# Side-chain swaps in a minibinder against ribosomal protein bL21

A tyrosine, offering both an aromatic face and a hydrogen-bonding hydroxyl, lay on a strand within the target site on bL21, a protein of the bacterial large ribosomal subunit. The site also included strand-borne leucines and valines and a charged helix near the N-terminus.

Target sequence: MTDKEKVKDAYAVVLTGGKQYMVKENDTVEVELLGAEAGEKIELDSVLALSDGKNLQVGNPVIKDAKVSCTVVDNIKGKKVINFKKKRRKGYKRKMGHRQNLTVLQVNSIK

Starting binder, 64 residues: ESPMEVILRMMREHPPEDPEKARRVYRLYRYMLRIEPSKENREFLEEFKEFLRENGYGFIILEQ

A model of the two together, with the target as the first chain:
């Protein structure tokens, strides 16, 4: 309600690890563990929506021309979590007890 | 805070003139609810439906 004449935040909505995230250029996001190493550069190509604050572009379901370039900052341990795929618990088995749960990404650019 | 909340705010502030964009956003809301079936996402979908009705796009809801 406070943002009347202001341009809306530029952002992308990406799908990774089965979850969606709103990401902004030069921002840091914590996403589901990706298995990538710190320092590795990756591109998220499952961009569901893009906004430049005025125009909202929506994919069907993915925008083919859009990519989000990221650098992996770190893999960190999440808090105690009980993971299940879409509420359907427990056909899932734990793989390794010492694995980290989140990947921290630095968003370099959204194209 | 949620991507769905931000999108709804933008649609309200800049209502689409083209029903095709409204249709794509509606489809996105349904897709998001499918992959993350939360009470909040369900409520966001209902709010977007009301937005469609208020802006003359209620026919989009009936297409499903």
């Amino acid at each position: 309600m406070t943002d009347k004449e202001k341009v809306k935040d530029a952002y992308a909505v990406v799908l990774t690890g089965g979850k969606q995230y709103m990401v902004k250029e030069n921002d840091t996001v914590e996403v589901e563990l990706l298995g990538a190493e710190a320092g590795e550069k990756i591109e998220l190509d499952s961009v569901l929506a893009l906004s430049d604050g005025k125009n909202l572009q929506v994919g069907n379901p993915v925008i083919k021309d859009a990519k989000v370039s990221c650098t992996v900052v770190d893999n960190i341990k999440g808090k105690k979590v009980i993971n299940f795929k879409k509420k359907r618990r427990k056909g899932y088995k734990r793989k390794m007890g010492h694995r980290q749960n989140l990947t921290v990404l630095q968003v370099n650019s959204i194209k | 805070e949620s991507p769905m909340e931000v999108i709804l705010r933008m649609m309200r502030e800049h209502p689409p003139e083209d029903p095709e964009k409204a249709r794509r956003v509606y489809r996105l809301y349904r897709y998001m609810l499918r992959i993350e079936p939360s009470k909040e996402n369900r409520e966001f979908l209902e709010e977007f439906k009301e937005f469609l009705r208020e802006n003359g796009y209620g026919f989009i809801i009936l297409e499903q």

All structures and outcomes described here were predicted by computation, and none was checked by experiment.

On the starting binder's first helix, Pro3 and Val6 together covered the target's Tyr11, Val13 and Met22, while Ile7 and Met11 met its Leu56. The second helix lay across the target's Gln20, Leu48 and Val58. Each step was compared with the parent sequence, meaning the best design up to that point.

Step 1. The predicted affinity of the I7Y+I35M variant, set against the parent sequence, came out behind. Binder Ile7 had rested against target Leu56, while Ile35, on the second helix, had only grazed target Leu15 and Gln20. The variant could not be placed reliably on the target. Tyrosine may have been too bulky, but the paired swaps left the cause open.

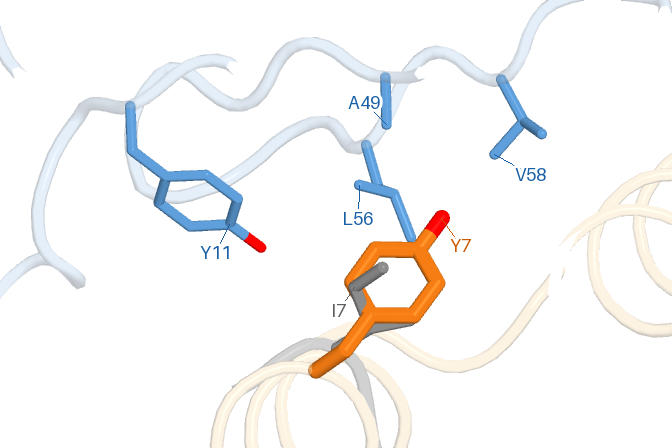
I7Y laid onto the parent's pose, with the old side chain gray, the new one orange, and target Tyr11, Ala49, Leu56 and Val58 blue. Only one of the repeated predictions is pictured each time, with dashes for its possible hydrogen bonds; the text counts only contacts that most of the models share.

Step 2. With I7A in place, modelled binding was weaker than for the parent sequence. Alanine suits a helix, but its methyl group probably could not replace the nonpolar contact that isoleucine made with target Leu56. No dependable binding arrangement emerged.

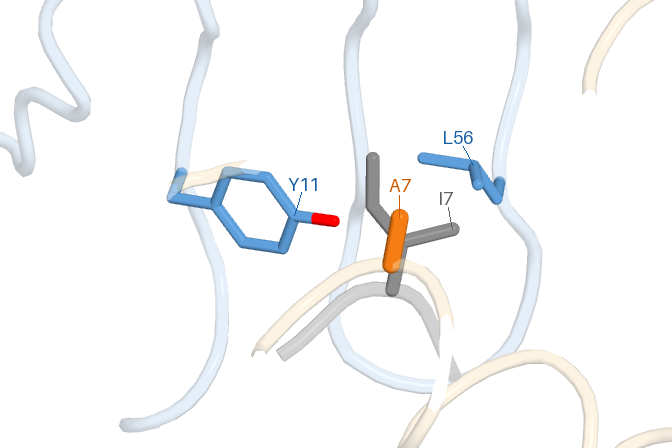
I7A beside target Tyr11 and Leu56.

Step 3. Consider I7R, which tended to worsen predicted binding. A long, charged side chain replaced the isoleucine facing target Leu56, and the binder's placement became uncertain. Burying a charge against nonpolar atoms is costly, which could account for the loss.

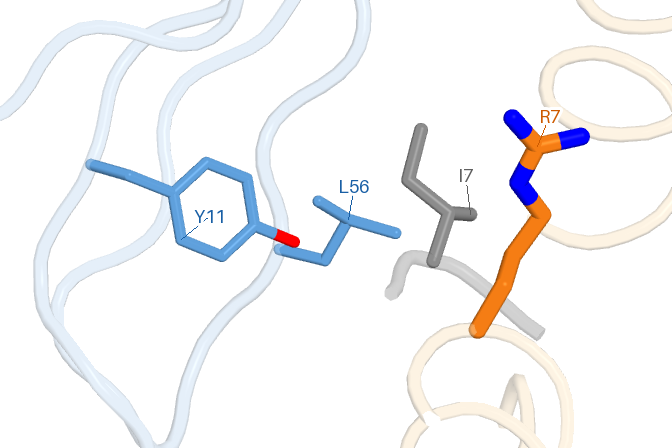
I7R laid onto the parent's pose, near target Tyr11 and Leu56.

Step 4. The computed affinity of the M11H+V25I variant fell behind that of the parent sequence. Binder Met11 had touched target Leu56 from the first helix, and Val25 had touched target Val58 from the second. Either histidine's polarity or isoleucine's extra bulk might have disturbed this hydrophobic patch, but there was no trustworthy model of the complex to consult.

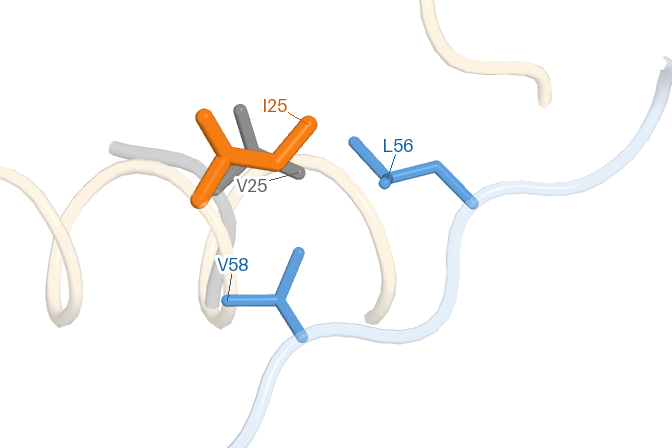
V25I beside target Leu56 and Val58.

Step 5. With P37W in place, predicted binding was about the same as for the parent sequence. Neither residue at this binder loop position held a lasting contact with the target, so the large ring apparently had nothing to grip. Binder Met32 gained a backbone hydrogen bond to target Gln20 without evident benefit, and the swap was not kept.

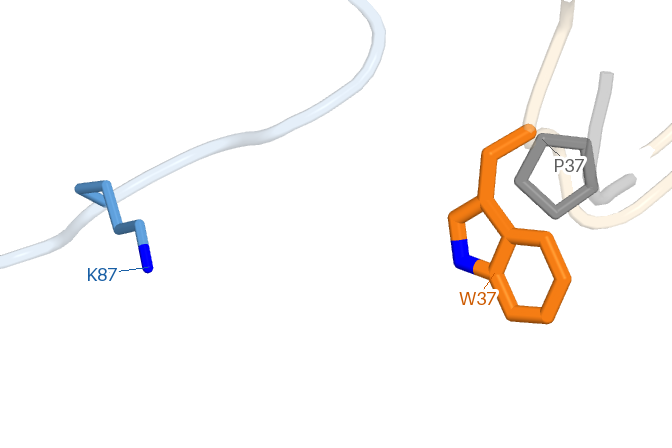
P37W shown with target Lys87.

Step 6. Next came I7F, which tended to weaken modelled binding. The contact of binder Ile7 with target Leu56 gave way to a poorly defined complex. Since phenylalanine is nonpolar, hydrophobicity alone seemed insufficient here, and size and shape probably mattered too.

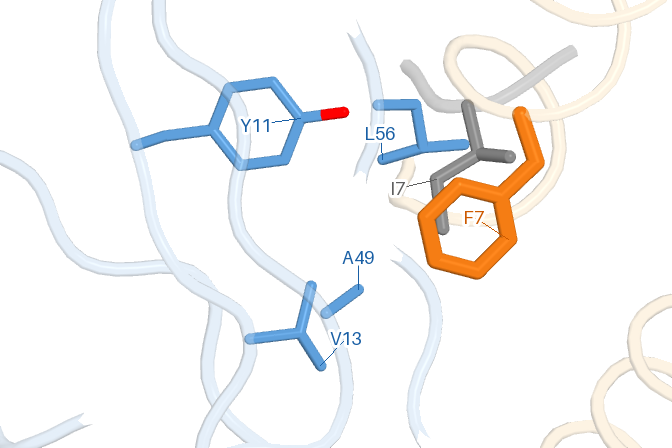
I7F among target Tyr11, Val13, Ala49 and Leu56.

Step 7. The expected affinity of the R24H+L28K variant came out behind the parent's. On the binder's second helix, Arg24 had leaned on target Val58 and hydrogen-bonded to its backbone, while Leu28 had bridged target Leu48 and Val58. The variant found no convincing position. A lysine charge between nonpolar side chains was a plausible cause, as was removal of the arginine.

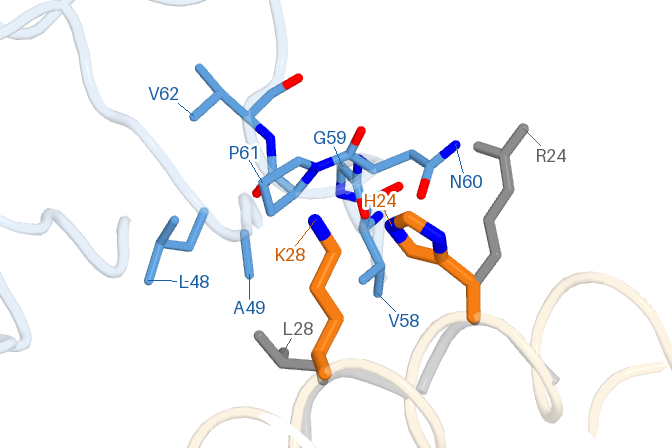
R24H+L28K laid onto the parent's pose, near target Leu48, Val58, Asn60 and Pro61.

Step 8. With R9L in place, predicted binding was stronger than for the parent sequence. Arg9, on the binder's first helix, had made no persistent contact, whereas leucine settled against Asp3, Lys6 and Val7 of the target helix. Binder Glu1 also gained a salt bridge to target Lys6 and binder Met10 reached target Val7, although binder Arg24 lost its packing against target Val58. Leucine probably helped by covering the valine and the hydrocarbon stems of its charged neighbours. The swap was carried forward.

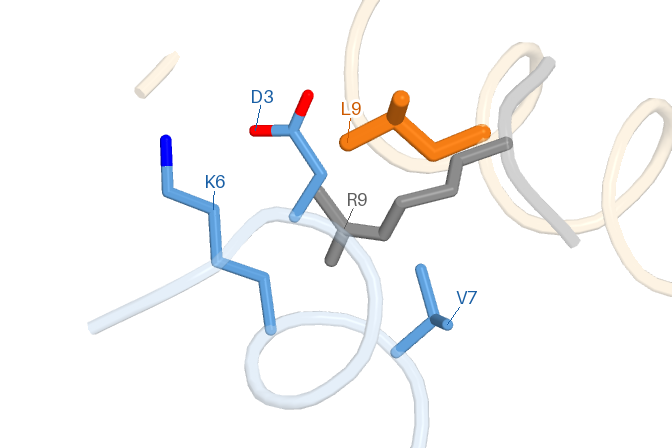
R9L beside target Asp3, Lys6 and Val7.

Step 9. Consider R24N+M32I, which worsened computed binding greatly. Binder Arg24 by now only brushed target Val58 and Asn60, but Met32, also on the second helix, lay against target Gln20 and made a backbone hydrogen bond to it. Isoleucine, branched close to the backbone, may have fitted less well than flexible methionine. The variant's placement was unreliable, however, and neither swap was tried alone.

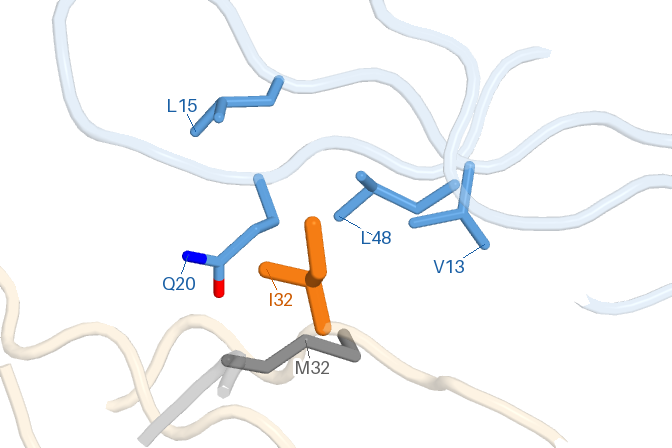
M32I laid onto the parent's pose, near target Val13, Leu15, Gln20 and Leu48.

Step 10. The predicted affinity of the M10H+I35M variant, set against the parent sequence, came out far ahead. Binder Met10 had contacted target Val7, Gly53, Lys54 and Leu56. Histidine kept all but Gly53 and added hydrogen bonds to the target's Tyr11, Ser51 and Lys54 backbone. At binder position 35, methionine retained target Leu15 but gave up Gly18, and elsewhere binder Ile7 gained target Val13. A ring able both to pack and to satisfy polar groups offered the likeliest explanation, though the gain belonged to the pair. Both swaps entered the parent sequence.

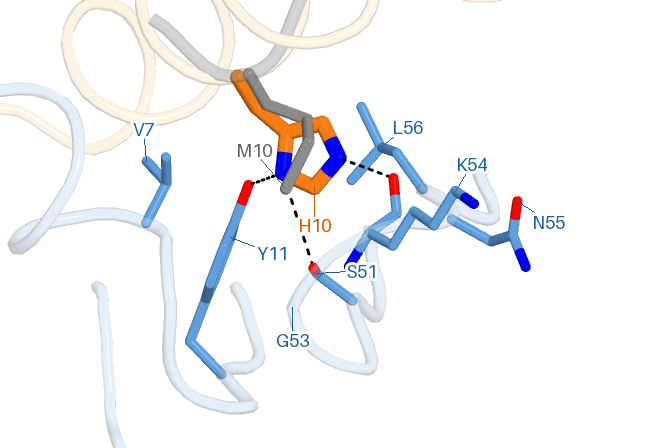
M10H among target Val7, Tyr11, Ser51, Lys54 and Leu56.

Step 11. With E1S in place, modelled binding was stronger than for the parent sequence. At the binder's N-terminus, glutamate's packing and salt bridge with target Lys6 were exchanged for a serine hydrogen bond to the same lysine. Exposed salt bridges often contribute little, but the contacts did not clearly explain the improvement. Ser1 was retained.

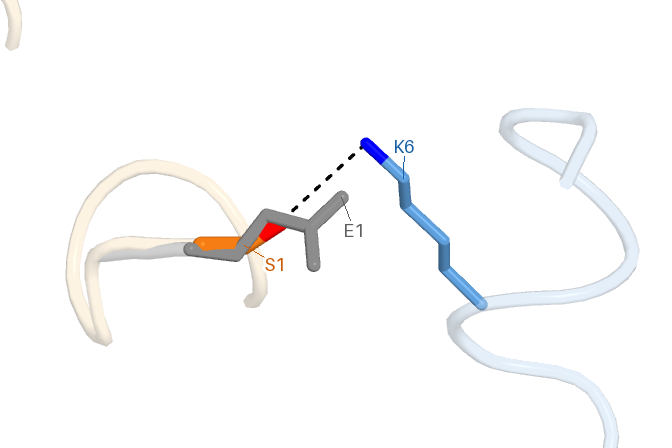
E1S beside target Lys6.

Step 12. Next came K21A, which tended to leave predicted binding alone. Lys21, on the binder's second helix, had lain along target Leu56 and hydrogen-bonded to its backbone, and alanine did neither. Those contacts may have only just repaid the cost of immobilizing a flexible lysine. The parent sequence stayed unchanged.

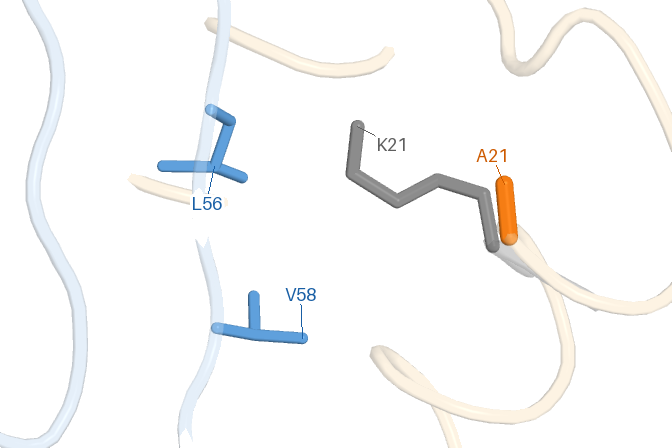
K21A shown with target Leu56 and Val58.

Step 13. The computed affinity of the E5R+I7V variant came out behind the parent's. On the binder's first helix, Glu5 had lacked a steady partner, while arginine formed a salt bridge with target Asp3 but approached the like charge of Lys6. The shorter Val7 of the binder only skimmed target Tyr11, Val13 and Leu56, where isoleucine had sat against Val13. Binder Glu13 also lost touch with the target's Val7. Repulsion, looser packing or both could have been responsible.

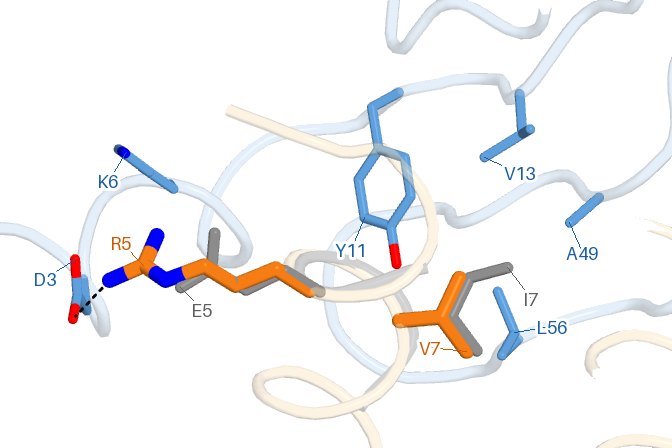
E5R+I7V near target Asp3, Lys6, Tyr11, Val13 and Leu56.

Step 14. With H14Y in place, expected binding was about the same as for the parent sequence. Either ring, in the loop after the binder's first helix, rested against target Lys54. Binder Ser1 and His10 lost their hydrogen bonds to target Lys6 and Ser51, respectively, and binder Glu13 left target Val7. Why these losses cost so little was unclear, and His14 was kept.

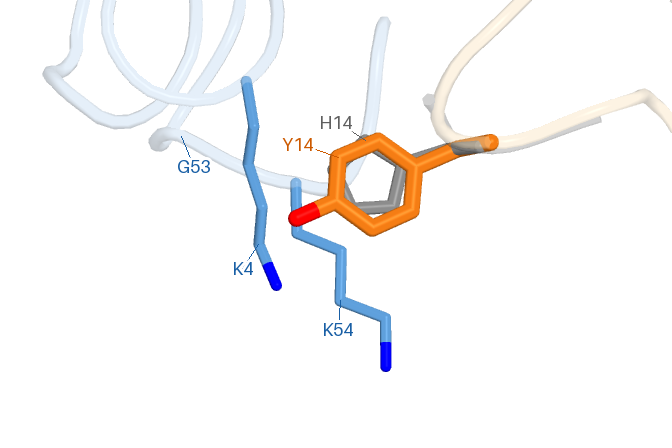
H14Y near target Lys4, Gly53 and Lys54.

Step 15. Consider K21D, which left modelled binding much as it was. Aspartate gave up the lysine's contacts with target Leu56, and binder Ser1 lost its hydrogen bond to target Lys6. Together with K21A, this charge reversal suggested that position 21 contributed little. The swap was not adopted.

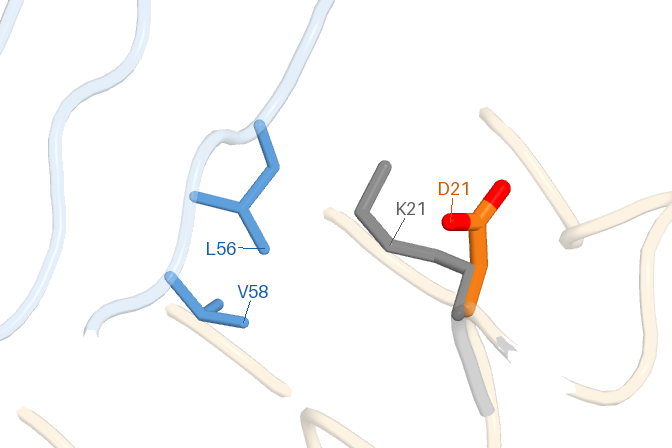
K21D shown with target Leu56 and Val58.

Step 16. The predicted affinity of the H10R variant fell far behind that of the parent sequence. Binder His10 had nestled among target Val7, Tyr11, Lys54 and Leu56, hydrogen-bonding to Tyr11, Ser51 and the Lys54 backbone. Arginine kept only the Leu56 contact. Binder Ile7 also parted from target Val13, and binder Glu13 from target Lys4 and Val7. This single swap implied that hydrogen-bonding groups were not enough without histidine's compact geometry.

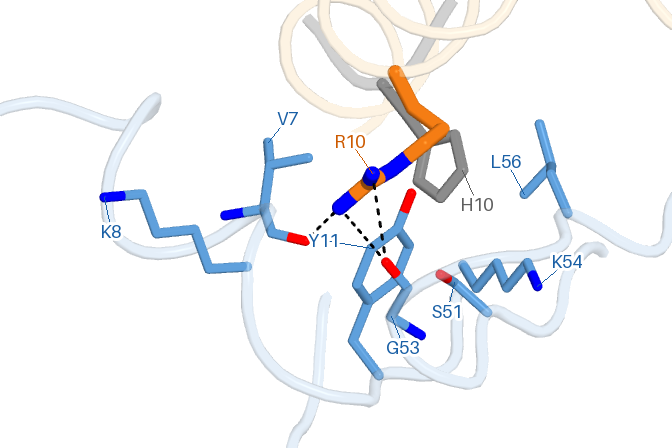
H10R among target Val7, Tyr11, Ser51, Lys54 and Leu56.

Step 17. With E13M+E36F in place, computed binding was far weaker than for the parent sequence. At binder position 13, methionine kept target Lys4 but lost Val7. Glu36, in a binder loop, had touched target Lys19 and hydrogen-bonded to the Gln20 backbone, whereas phenylalanine spread over Leu15, Gly18, Lys19 and Gln20 without that bond. Binder Leu9 regained target Val7, but His10 lost packing against target Val7 and Tyr11, and Tyr31 against target Leu48. Removing negative charges near target lysines, along with these shifts, may have outweighed the new contacts.

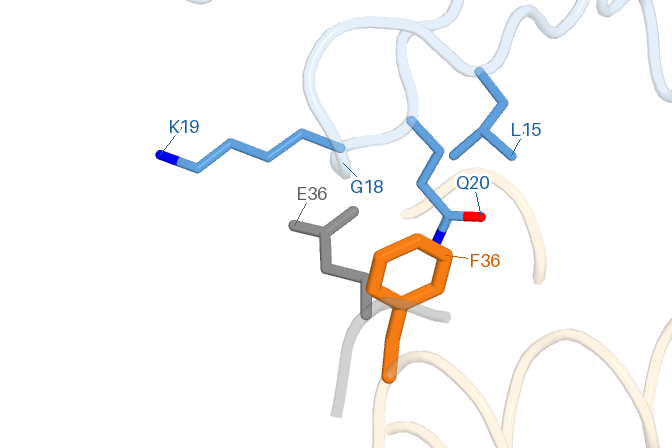
E36F beside target Leu15, Gly18, Lys19 and Gln20.

Step 18. Consider L9F+Y31V, which worsened predicted binding sharply. Binder Leu9 had contacted target Asp3 and Lys6, while phenylalanine met Asp3, Lys4 and Val7. On the binder's second helix, Tyr31 had spanned target Leu15, Leu48 and Pro61, none of which valine held. Binder Arg24 returned to target Val58, but His10 lost its bond to target Ser51, Glu13 left the target helix, and Glu5 neared the like charge of target Asp3. Uncovering the patch beneath the tyrosine probably hurt, although the larger ring at position 9 may also have contributed.

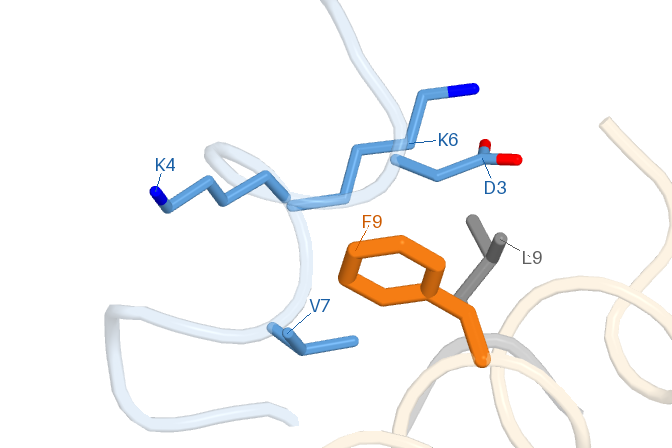
L9F beside target Asp3, Lys4, Lys6 and Val7.

The best design overall was the parent sequence established in step 11, carrying E1S+R9L+M10H+I35M. It was predicted to bind far better than the starting binder, and its interface was modelled with confidence.

Final binder: SSPMEVILLHMREHPPEDPEKARRVYRLYRYMLRMEPSKENREFLEEFKEFLRENGYGFIILEQ

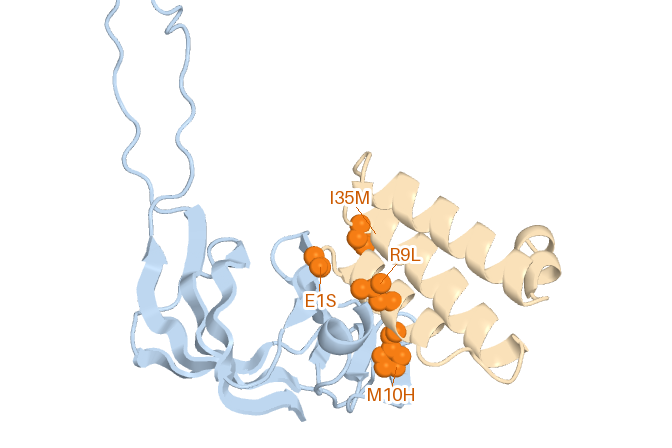
The final complex, with the target pale blue, the binder pale orange, and side chains that differ from the start as orange spheres.

On the binder's first helix, the predictions favored isoleucine at position 7 against target Val13, leucine at position 9 against the target helix, and histidine at position 10 to bond with target Tyr11, Ser51 and the Lys54 backbone. Serine was preferred to glutamate at position 1. The other half of the interface used binder Leu28, Tyr31, Met32 and Met35 to cover target Leu15, Gln20, Leu48 and Val58. Sizeable, largely nonpolar side chains appeared to suit those positions, and glutamates near target lysines to suit positions 13 and 36, although that evidence came only from paired swaps.

Binder positions 14, 21 and 37 tolerated the replacements tried. The predictions argued against small, aromatic or charged residues at position 7 and against arginine at position 10. More tentatively, they disfavored placing a charge on the hydrophobic face of the second helix, shrinking Tyr31, or trading both interface glutamates for nonpolar residues.